# Nanobody substitutions against a DUF7455 domain-containing protein

Target, a DUF7455 domain-containing protein: MTTAVATRELTAMDRCDRCGAQAYVRVVLESSGGELLFCGHHARQHEPQLRSKAAEWQDETGRLRETPAMAAE

Starting nanobody binder, numbered sequentially along the chain: QVQLVESGGGSVQAGGSLRLSCAASGSDLDNIYLAWFRQAPGKGREGVAVITYRKIYADAVKGRFTISQDNAKNTLYLQMNSLKPEDTAMYYCAAVSISNWRRDSLDAADYDYWGQGTQVTVSS

Computed backbone of the complex, before any changes:
Amino acid sequence: MTTAVATRELTAMDRCDRCGAQAYVRVVLESSGGELLFCGHHARQHEPQLRSKAAEWQDETGRLRETPAMAAE
Amino acid sequence: QVQLVESGGGSVQAGGSLRLSCAASGSDLDNIYLAWFRQAPGKGREGVAVITYRKIYADAVKGRFTISQDNAKNTLYLQMNSLKPEDTAMYYCAAVSISNWRRDSLDAADYDYWGQGTQVTVSS
């Protein structure tokens, strides 16, 4: 069992690397371990070039529903 | 697959101004980031400015240089004011694919595509 969700949650301080809007997608590149942050629009635009190169693809665009919560299982 | 062509270099006296241009062409231009670098004689390439949604400058040029990009995002500019003899260098436009980009990097090793450079010479 991996502890995959130990990664940080995105906040209003996290800004899209393309446009500066609030980021809802975090990408970690496999080759460098580098972190990229995108709004939903730019995540979709760059996904064809990035998806296969991502070690992590953390998509939080769904947290615009009600209250994002830590899931208690 | 990206070509970069700089222009606008020349000789000016200290205190003068120059505006550099970098024309980008090729494929996937929506998926690159652009920056300016310079290389003085006997030194390595050093970062000058990077533009994304914000502008990052090396300390030595803050307040004097302004990086900008036009609406088509195929042309990068560097407005250089209050030039000093220590600004004398070959100035390079550089680009990197988003898949290799490190946020706000001024490190030449992080950039993949380079122009031929344009010489800026500032005399006292």
């Amino acid at each position: 069992m991996t502890t995959a969700v130990a990664t940080r949650e995105l906040t209003a301080m996290d800004r899209c690397d393309r446009c500066g809007a609030q980021a809802y997608v975090r990408v970690v590149l496999e080759s460098s371990g580098g972190e990229l942050l995108f709004c939903g629009h730019h995540a979709r635009q760059h996904e064809p070039q990035l998806r296969s190169k991502a070690a992590e693809w953390q998509d939080e665009t769904g947290r615009l529903r009600e209250t994002p919560a830590m899931a208690a299982e | 697959q990206v070509q970069l062509v700089e222009s606008g270099g020349g000789s000016v006296q200290a205190g003068g101004s120059l505006r550099l241009s970098c024309a980008a062409s090729g494929s996937d231009l929506d998926n690159i980031y652009l920056a300016w670098f310079r290389q003085a004689p006997g030194k390595g390439r050093e970062g000058v400015a990077v533009i994304t949604y914000r502008k990052i400058y090396a300390d030595a040029v803050k307040g004097r240089f302004t990086i900008s990009q036009d609406n088509a995002k195929n042309t990068l500019y560097l407005q250089m004011n209050s030039l000093k003899p220590e600004d004398t260098a070959m100035y390079y436009c550089a680009a990197v694919s988003i898949s290799n980009w490190r946020r706000d990097s001024l490190d030449a090793a992080d950039y993949d595509y380079w122009g031929q450079g344009t010489q800026v010479t500032v005399s006292s």

All structures and binding effects here are computed predictions that only experiments could confirm.

## p.Asn31Met, p.Tyr53Arg, p.Ile98Val

Q: Do these substitutions weaken or strengthen binding?

A: They weaken predicted binding, so the starting sequence remains the working design. In it, Asn31 hydrogen-bonds to target His46 and Gln49, Tyr53 rests against the target's Asp17–Gly20 loop, and Ile98 meets target Phe38, His46 and Leu50. The variant cannot be placed reliably, leaving its contacts unknown.

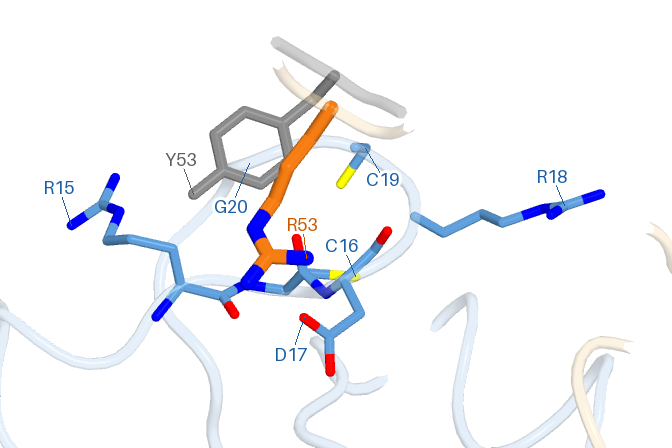
p.Tyr53Arg overlaid on the earlier pose, with the old side chain gray, the new one orange and target Arg15–Gly20 blue. Here and below, any dashes link polar atoms that lie close in one sampled model; the text goes by what most predictions agree on, which may be fewer bonds.

## p.Ile98His

Q: Does p.Ile98His impair binding?

A: Yes, predicted binding is impaired. A polar ring replaces the aliphatic side chain beside target Phe38, His46 and Leu50. It may fit poorly in this particular sequence, but no dependable pose shows why.

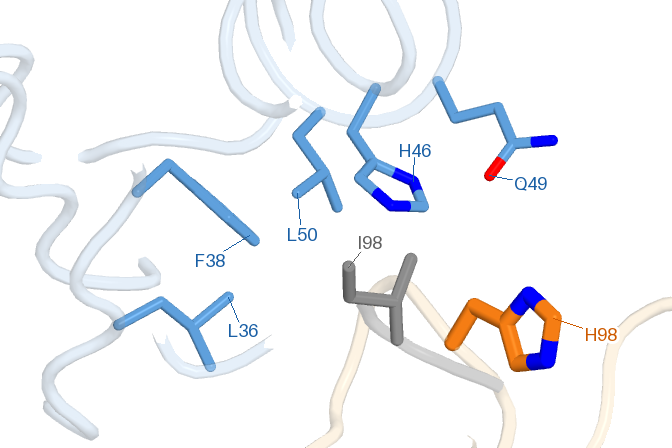
p.Ile98His near target Phe38, His46 and Leu50.

## p.Asp30Ser, p.Ile98Met, p.Arg103Pro

Q: Would ordering this variant give me a better binder?

A: No, it is predicted to be worse. Proline cannot replace Arg103's salt bridges to target Asp17 and Glu35. That is a plausible cost, though the new pose is uncertain and the other substitutions may contribute.

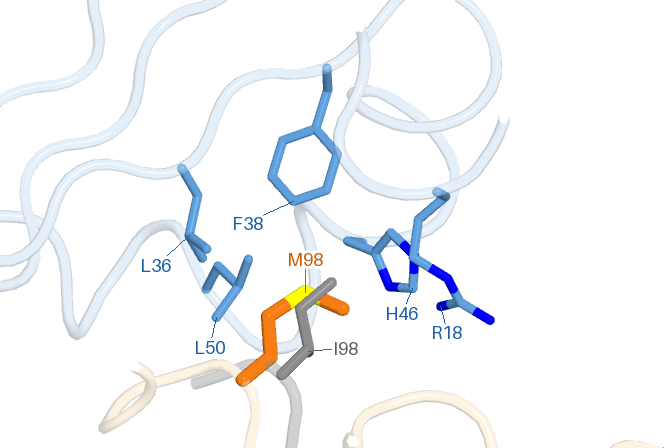
p.Ile98Met near target Leu36, Phe38 and Leu50.

## p.Tyr33Phe, p.Tyr53Phe, p.Ser99Leu, p.Trp101Phe

Q: Judge this variant: does binding drop?

A: No, predicted binding climbs, and this becomes the working design. Phe53 extends its packing to target Arg15 and Cys16. Leu99 trades serine's hydrogen bond to target Lys53 for packing across target Gln49, Leu50 and Lys53. Phe33 loses a hydrogen bond to the backbone of target Asp17 but stays against target Arg18. Phe101 still meets target Asp17 and Leu36, and binder Ile98 now reaches that leucine too. Broader packing may outweigh the lost hydrogen bonds.

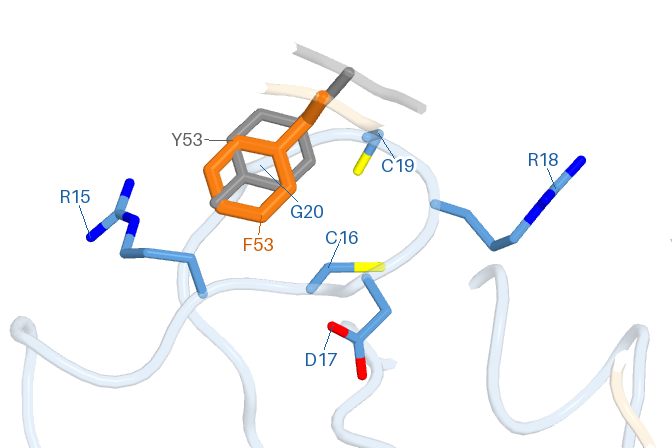
p.Tyr53Phe beside target Arg15–Gly20.

## p.Lys55Ala

Q: Would p.Lys55Ala hurt how the binder sticks?

A: No, it is actually predicted to help, and it joins the working design. Neither side chain at this CDR2 position touches the target consistently, so contacts do not explain the gain.

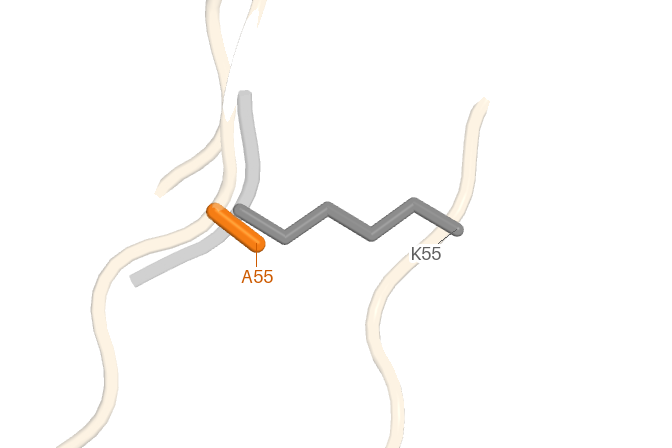
p.Lys55Ala, with no target residue close enough to draw.

## p.Asp30Thr, p.Ile32Leu, p.Phe33Leu, p.Ile98Trp

Q: Does this combination weaken or strengthen binding?

A: It greatly weakens predicted binding. Previously, the backbones of binder Asp30 and Ile32 hydrogen-bond to target Arg18, and Phe33 covers target Asp17 and Arg18. Removing that ring, or crowding tryptophan against target Phe38, could disrupt the fit, but no reliable structure emerges.

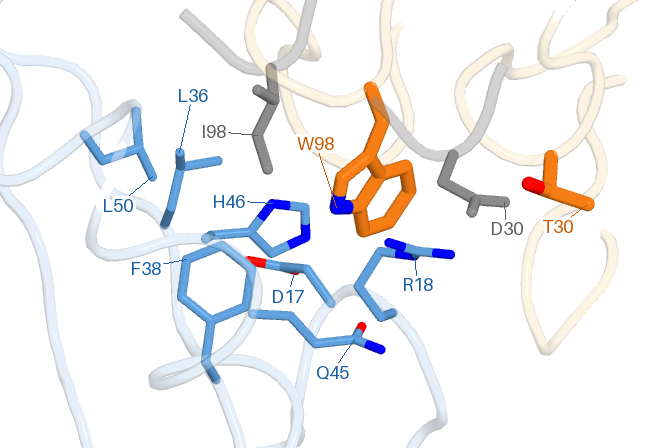
p.Ile98Trp and p.Asp30Thr near target Arg18, Phe38 and His46.

## p.Leu99Ile

Q: Does p.Leu99Ile impair binding?

A: No, predicted binding is about the same. Leucine touches target Leu50 and Lys53, whereas isoleucine reaches only the lysine, suggesting that the other contact is dispensable. The working design keeps leucine.

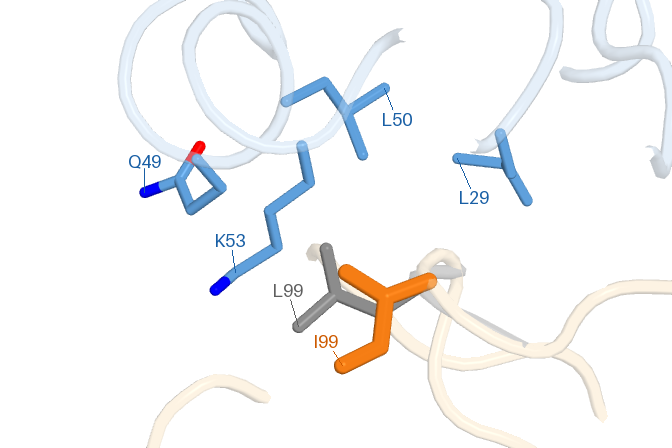
p.Leu99Ile near target Leu50 and Lys53.

## p.Leu29Trp, p.Thr52Arg, p.Phe53Ala, p.Leu99Tyr

Q: Would ordering this variant improve on my current binder?

A: No, expect a worse binder. Arg52 gains a salt bridge to target Asp17, and Tyr99 a hydrogen bond to target His46, but Trp29 finds no lasting contact. Little Ala53 retains only target Arg15 of the loop that phenylalanine covers. Binder Asn31, Phe33 and Ile98 also lose interactions with target His46, Arg18 and Leu36, respectively. The new polar bonds apparently cannot repay these losses.

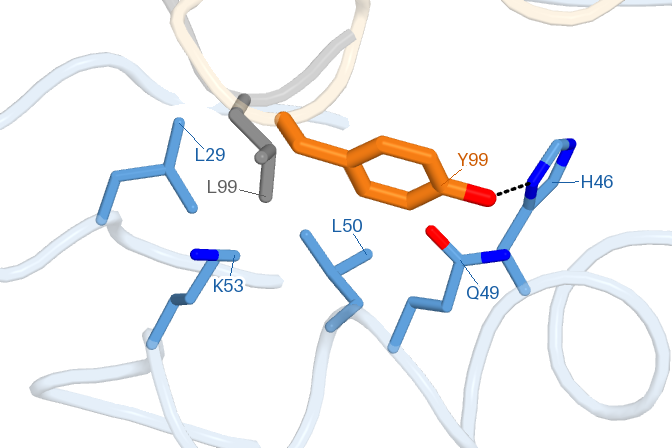
p.Leu99Tyr near target His46, Gln49 and Lys53.

## p.Asp30Tyr, p.Leu99Ile, p.Arg103Thr

Q: Judge this combination: does binding drop?

A: Yes, predicted binding drops sharply. Threonine lacks the charge with which Arg103 pairs with target Asp17 and Glu35. The pose is unresolved, but since p.Leu99Ile alone is neutral, suspicion falls on the other substitutions.

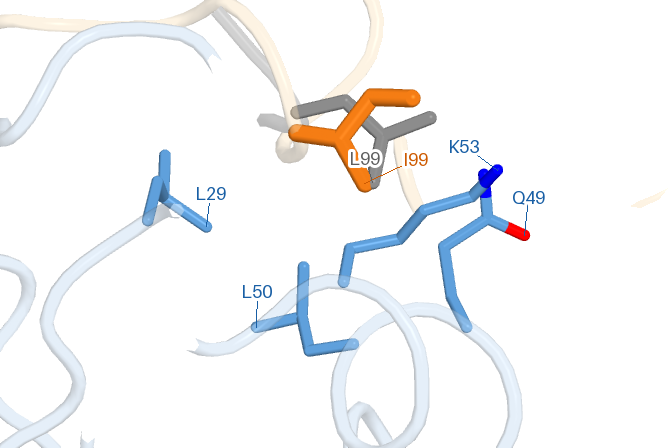
p.Leu99Ile near target Leu29, Leu50 and Lys53.

## p.Asn31Gln, p.Leu34Met, p.Ile98His

Q: Would these substitutions hurt how the binder sticks?

A: No, they are predicted to help greatly, and all enter the working design. His98 preserves isoleucine's packing against target Leu36, Phe38, His46 and Leu50 while adding a hydrogen bond to target Arg18. Gln31 gives up asparagine's bond to target His46 and lies against target Gln49, while Met34 makes no regular target contact. Binder Asp30 switches from target Arg18 to Gln45, and binder Leu99 leaves target Leu50 for Leu29 and Ser32.

Because p.Ile98His alone scores worse in the starting sequence, its value probably depends on accompanying or earlier substitutions.

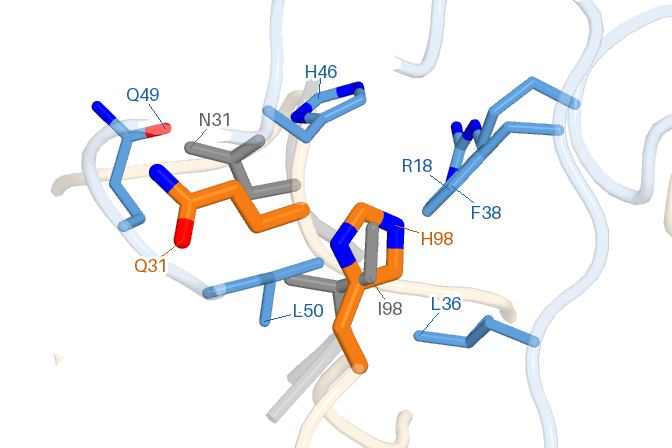
p.Ile98His and p.Asn31Gln near target Arg18, Phe38 and Gln49.

## p.Phe33Asp, p.Leu99Thr, p.Arg103Ile

Q: Does this variant weaken or strengthen binding?

A: It severely weakens predicted binding. Binder Phe33 and Arg103 both engage target Asp17. Replacing one with an acid and stripping the other's positive charge could turn attraction into repulsion, though the variant has no trustworthy pose.

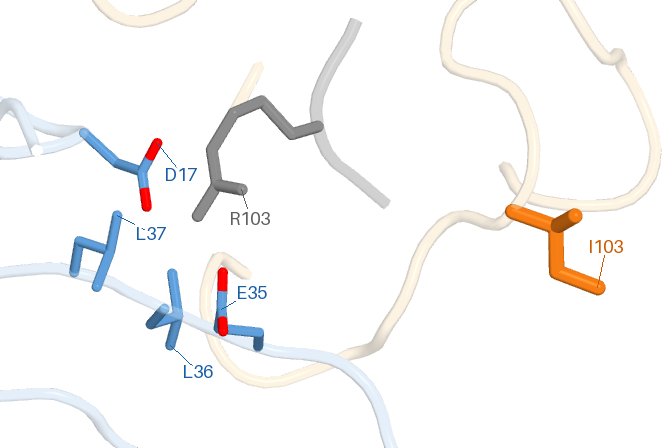
p.Arg103Ile overlaid on the earlier pose, near target Asp17 and Glu35.

## p.Asp30Glu, p.Phe53Tyr, p.His98Leu, p.Arg102Val

Q: Do these substitutions impair binding?

A: Yes, predicted binding is badly impaired. Leu98 loses histidine's hydrogen bond to target Arg18 and its contact with target Phe38. Val102 drops arginine's bond to the backbone of target Ser32, and Glu30 exchanges target Gln45 for a backbone bond to target Arg18. Binder Tyr53 keeps the same partners, so the damage probably lies elsewhere.

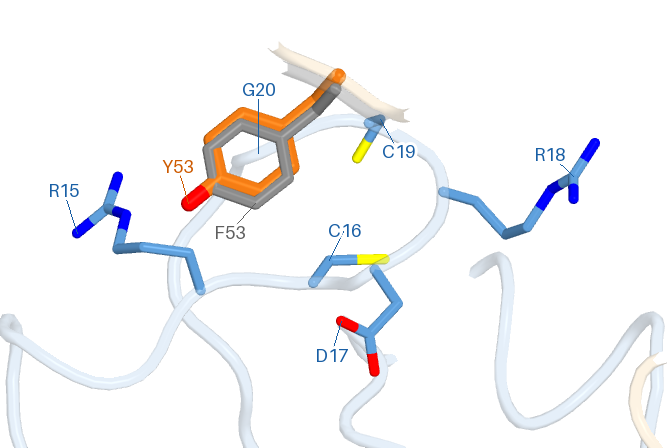
p.Phe53Tyr beside target Arg15–Gly20.

## p.Phe33His, p.Leu99Gly, p.Phe101Ala, p.Arg103Val

Q: Would ordering this combination get me a better binder?

A: No, expect a far worse one. It cuts away the side chains that meet target Leu29 and Lys53 (from Leu99) and target Asp17 and Leu36 (from Phe101), along with binder Arg103's charge. Lost packing and salt bridges are likely causes, although the new contacts cannot be established.

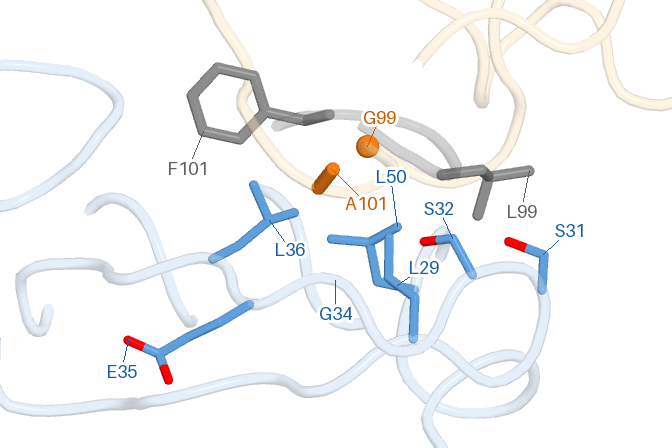
p.Phe101Ala and p.Leu99Gly near target Leu29, Ser32 and Leu36.

## p.Asp30Tyr, p.Phe33Arg, p.Phe53Trp, p.His98Val

Q: Judge this variant: does binding fall?

A: Yes, predicted binding falls steeply. Arg33 would put a positive charge where phenylalanine lies against target Arg18, and valine cannot make binder His98's hydrogen bond to that arginine. Without a credible pose, both explanations remain tentative.

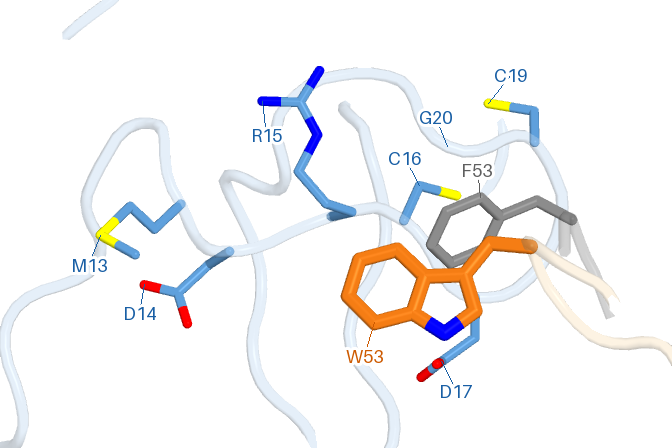
p.Phe53Trp overlaid on the earlier pose, near target Arg15, Asp17 and Cys19.

## p.Asp30Glu, p.Phe53Tyr, p.His98Leu, p.Leu99Ser

Q: Would this combination hurt the binder's grip?

A: Yes, it is predicted to hurt. Leu98 again lacks histidine's contacts with target Arg18 and Phe38, and here misses target Leu36 too. Ser99 keeps a backbone bond to target Ser31 but loses leucine's packing, Glu30 merely grazes the target, and Tyr53 keeps its contacts. A looser CDR3 fit may be responsible, despite a new bond from binder Asn100 to target Ser31.

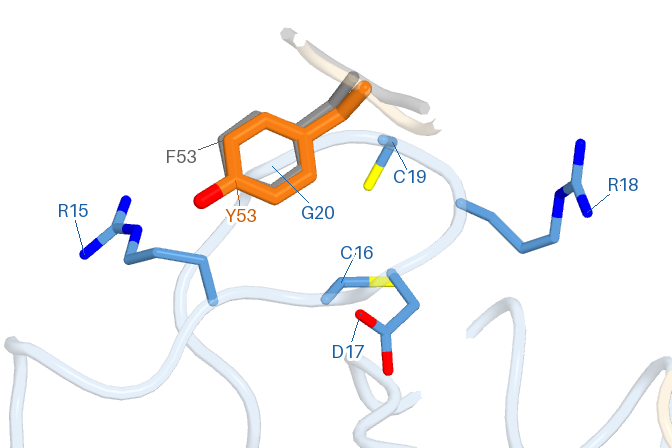
p.Phe53Tyr near target Arg15, Asp17, Cys19 and Gly20.

## p.Asp30Glu, p.Ile32Phe, p.His98Ala, p.Arg102His

Q: Do these substitutions strengthen binding or weaken it?

A: They greatly weaken predicted binding. Ala98 reaches only target Leu50, His102 just brushes target Ser32 instead of hydrogen-bonding to it, and Glu30 loses the bond to target Gln45. Phe32 retains the backbone bond to target Arg18. The shorter CDR3 side chains probably leave the site underfilled.

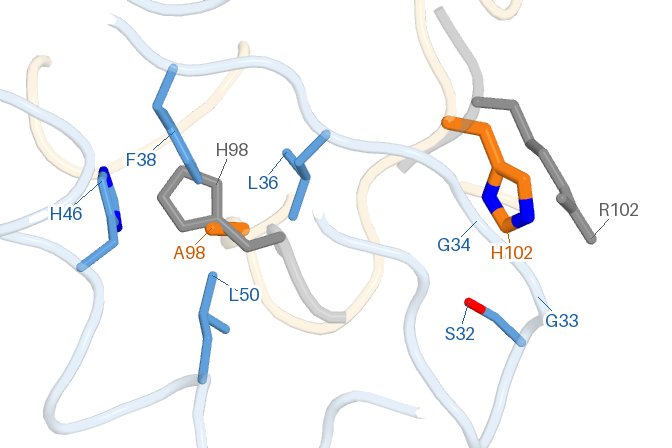
p.His98Ala and p.Arg102His near target Ser32, Phe38 and Leu50.

## p.Asp30Glu, p.Ile32Glu, p.Phe33Val

Q: Does this variant impair binding?

A: Yes, predicted binding suffers heavily. Val33 lacks the ring that covers target Asp17 and Arg18. A charge replacing hydrophobic Ile32 could also unsettle the CDR1 backbone that holds target Arg18, but the pose is too uncertain to tell.

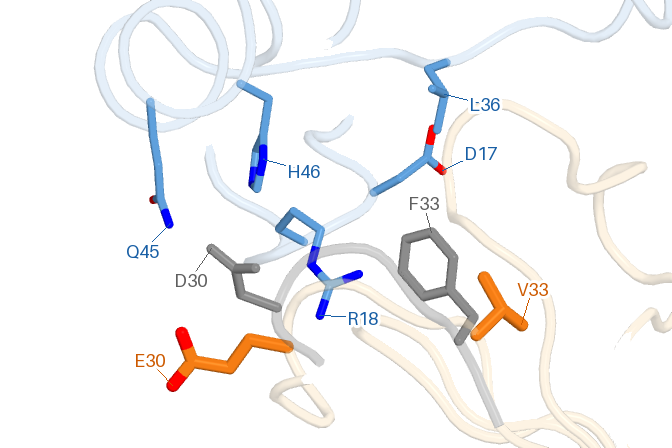
p.Asp30Glu and p.Phe33Val overlaid on the earlier pose, near target Asp17, Arg18 and Gln45.

## What this target wants from a binder

The best design carries p.Asn31Gln, p.Tyr33Phe, p.Leu34Met, p.Tyr53Phe, p.Lys55Ala, p.Ile98His, p.Ser99Leu and p.Trp101Phe. Its interface is confidently modelled, and its predicted binding far exceeds that of the start.

Final sequence: QVQLVESGGGSVQAGGSLRLSCAASGSDLDQIFMAWFRQAPGKGREGVAVITFRAIYADAVKGRFTISQDNAKNTLYLQMNSLKPEDTAMYYCAAVSHLNFRRDSLDAADYDYWGQGTQVTVSS

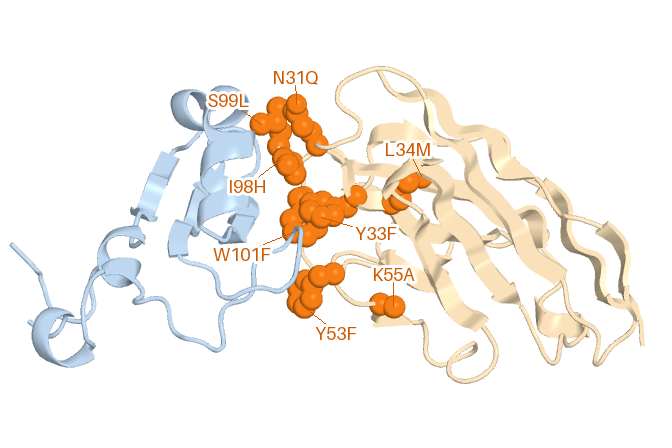
The final complex, with the target pale blue, the binder pale orange and substituted side chains as orange spheres.

The predictions favor phenylalanines at binder positions 33, 53 and 101 around target Asp17, with positively charged Arg103 bridging target Asp17 and Glu35. Alongside the other retained substitutions, they favor His98, which fills the patch around target Phe38 while hydrogen-bonding to target Arg18. An aliphatic residue at binder position 99 suits the hydrocarbon stem of target Lys53. Binder Asp30, Arg102 and the Ile32 backbone supply supporting hydrogen bonds.

They disfavor variants that remove binder Arg103, shrink the side chains at 53, 98, 99 or 101, or put a charge at 32 or 33. These changes all occur in combinations, so their individual costs remain inferences.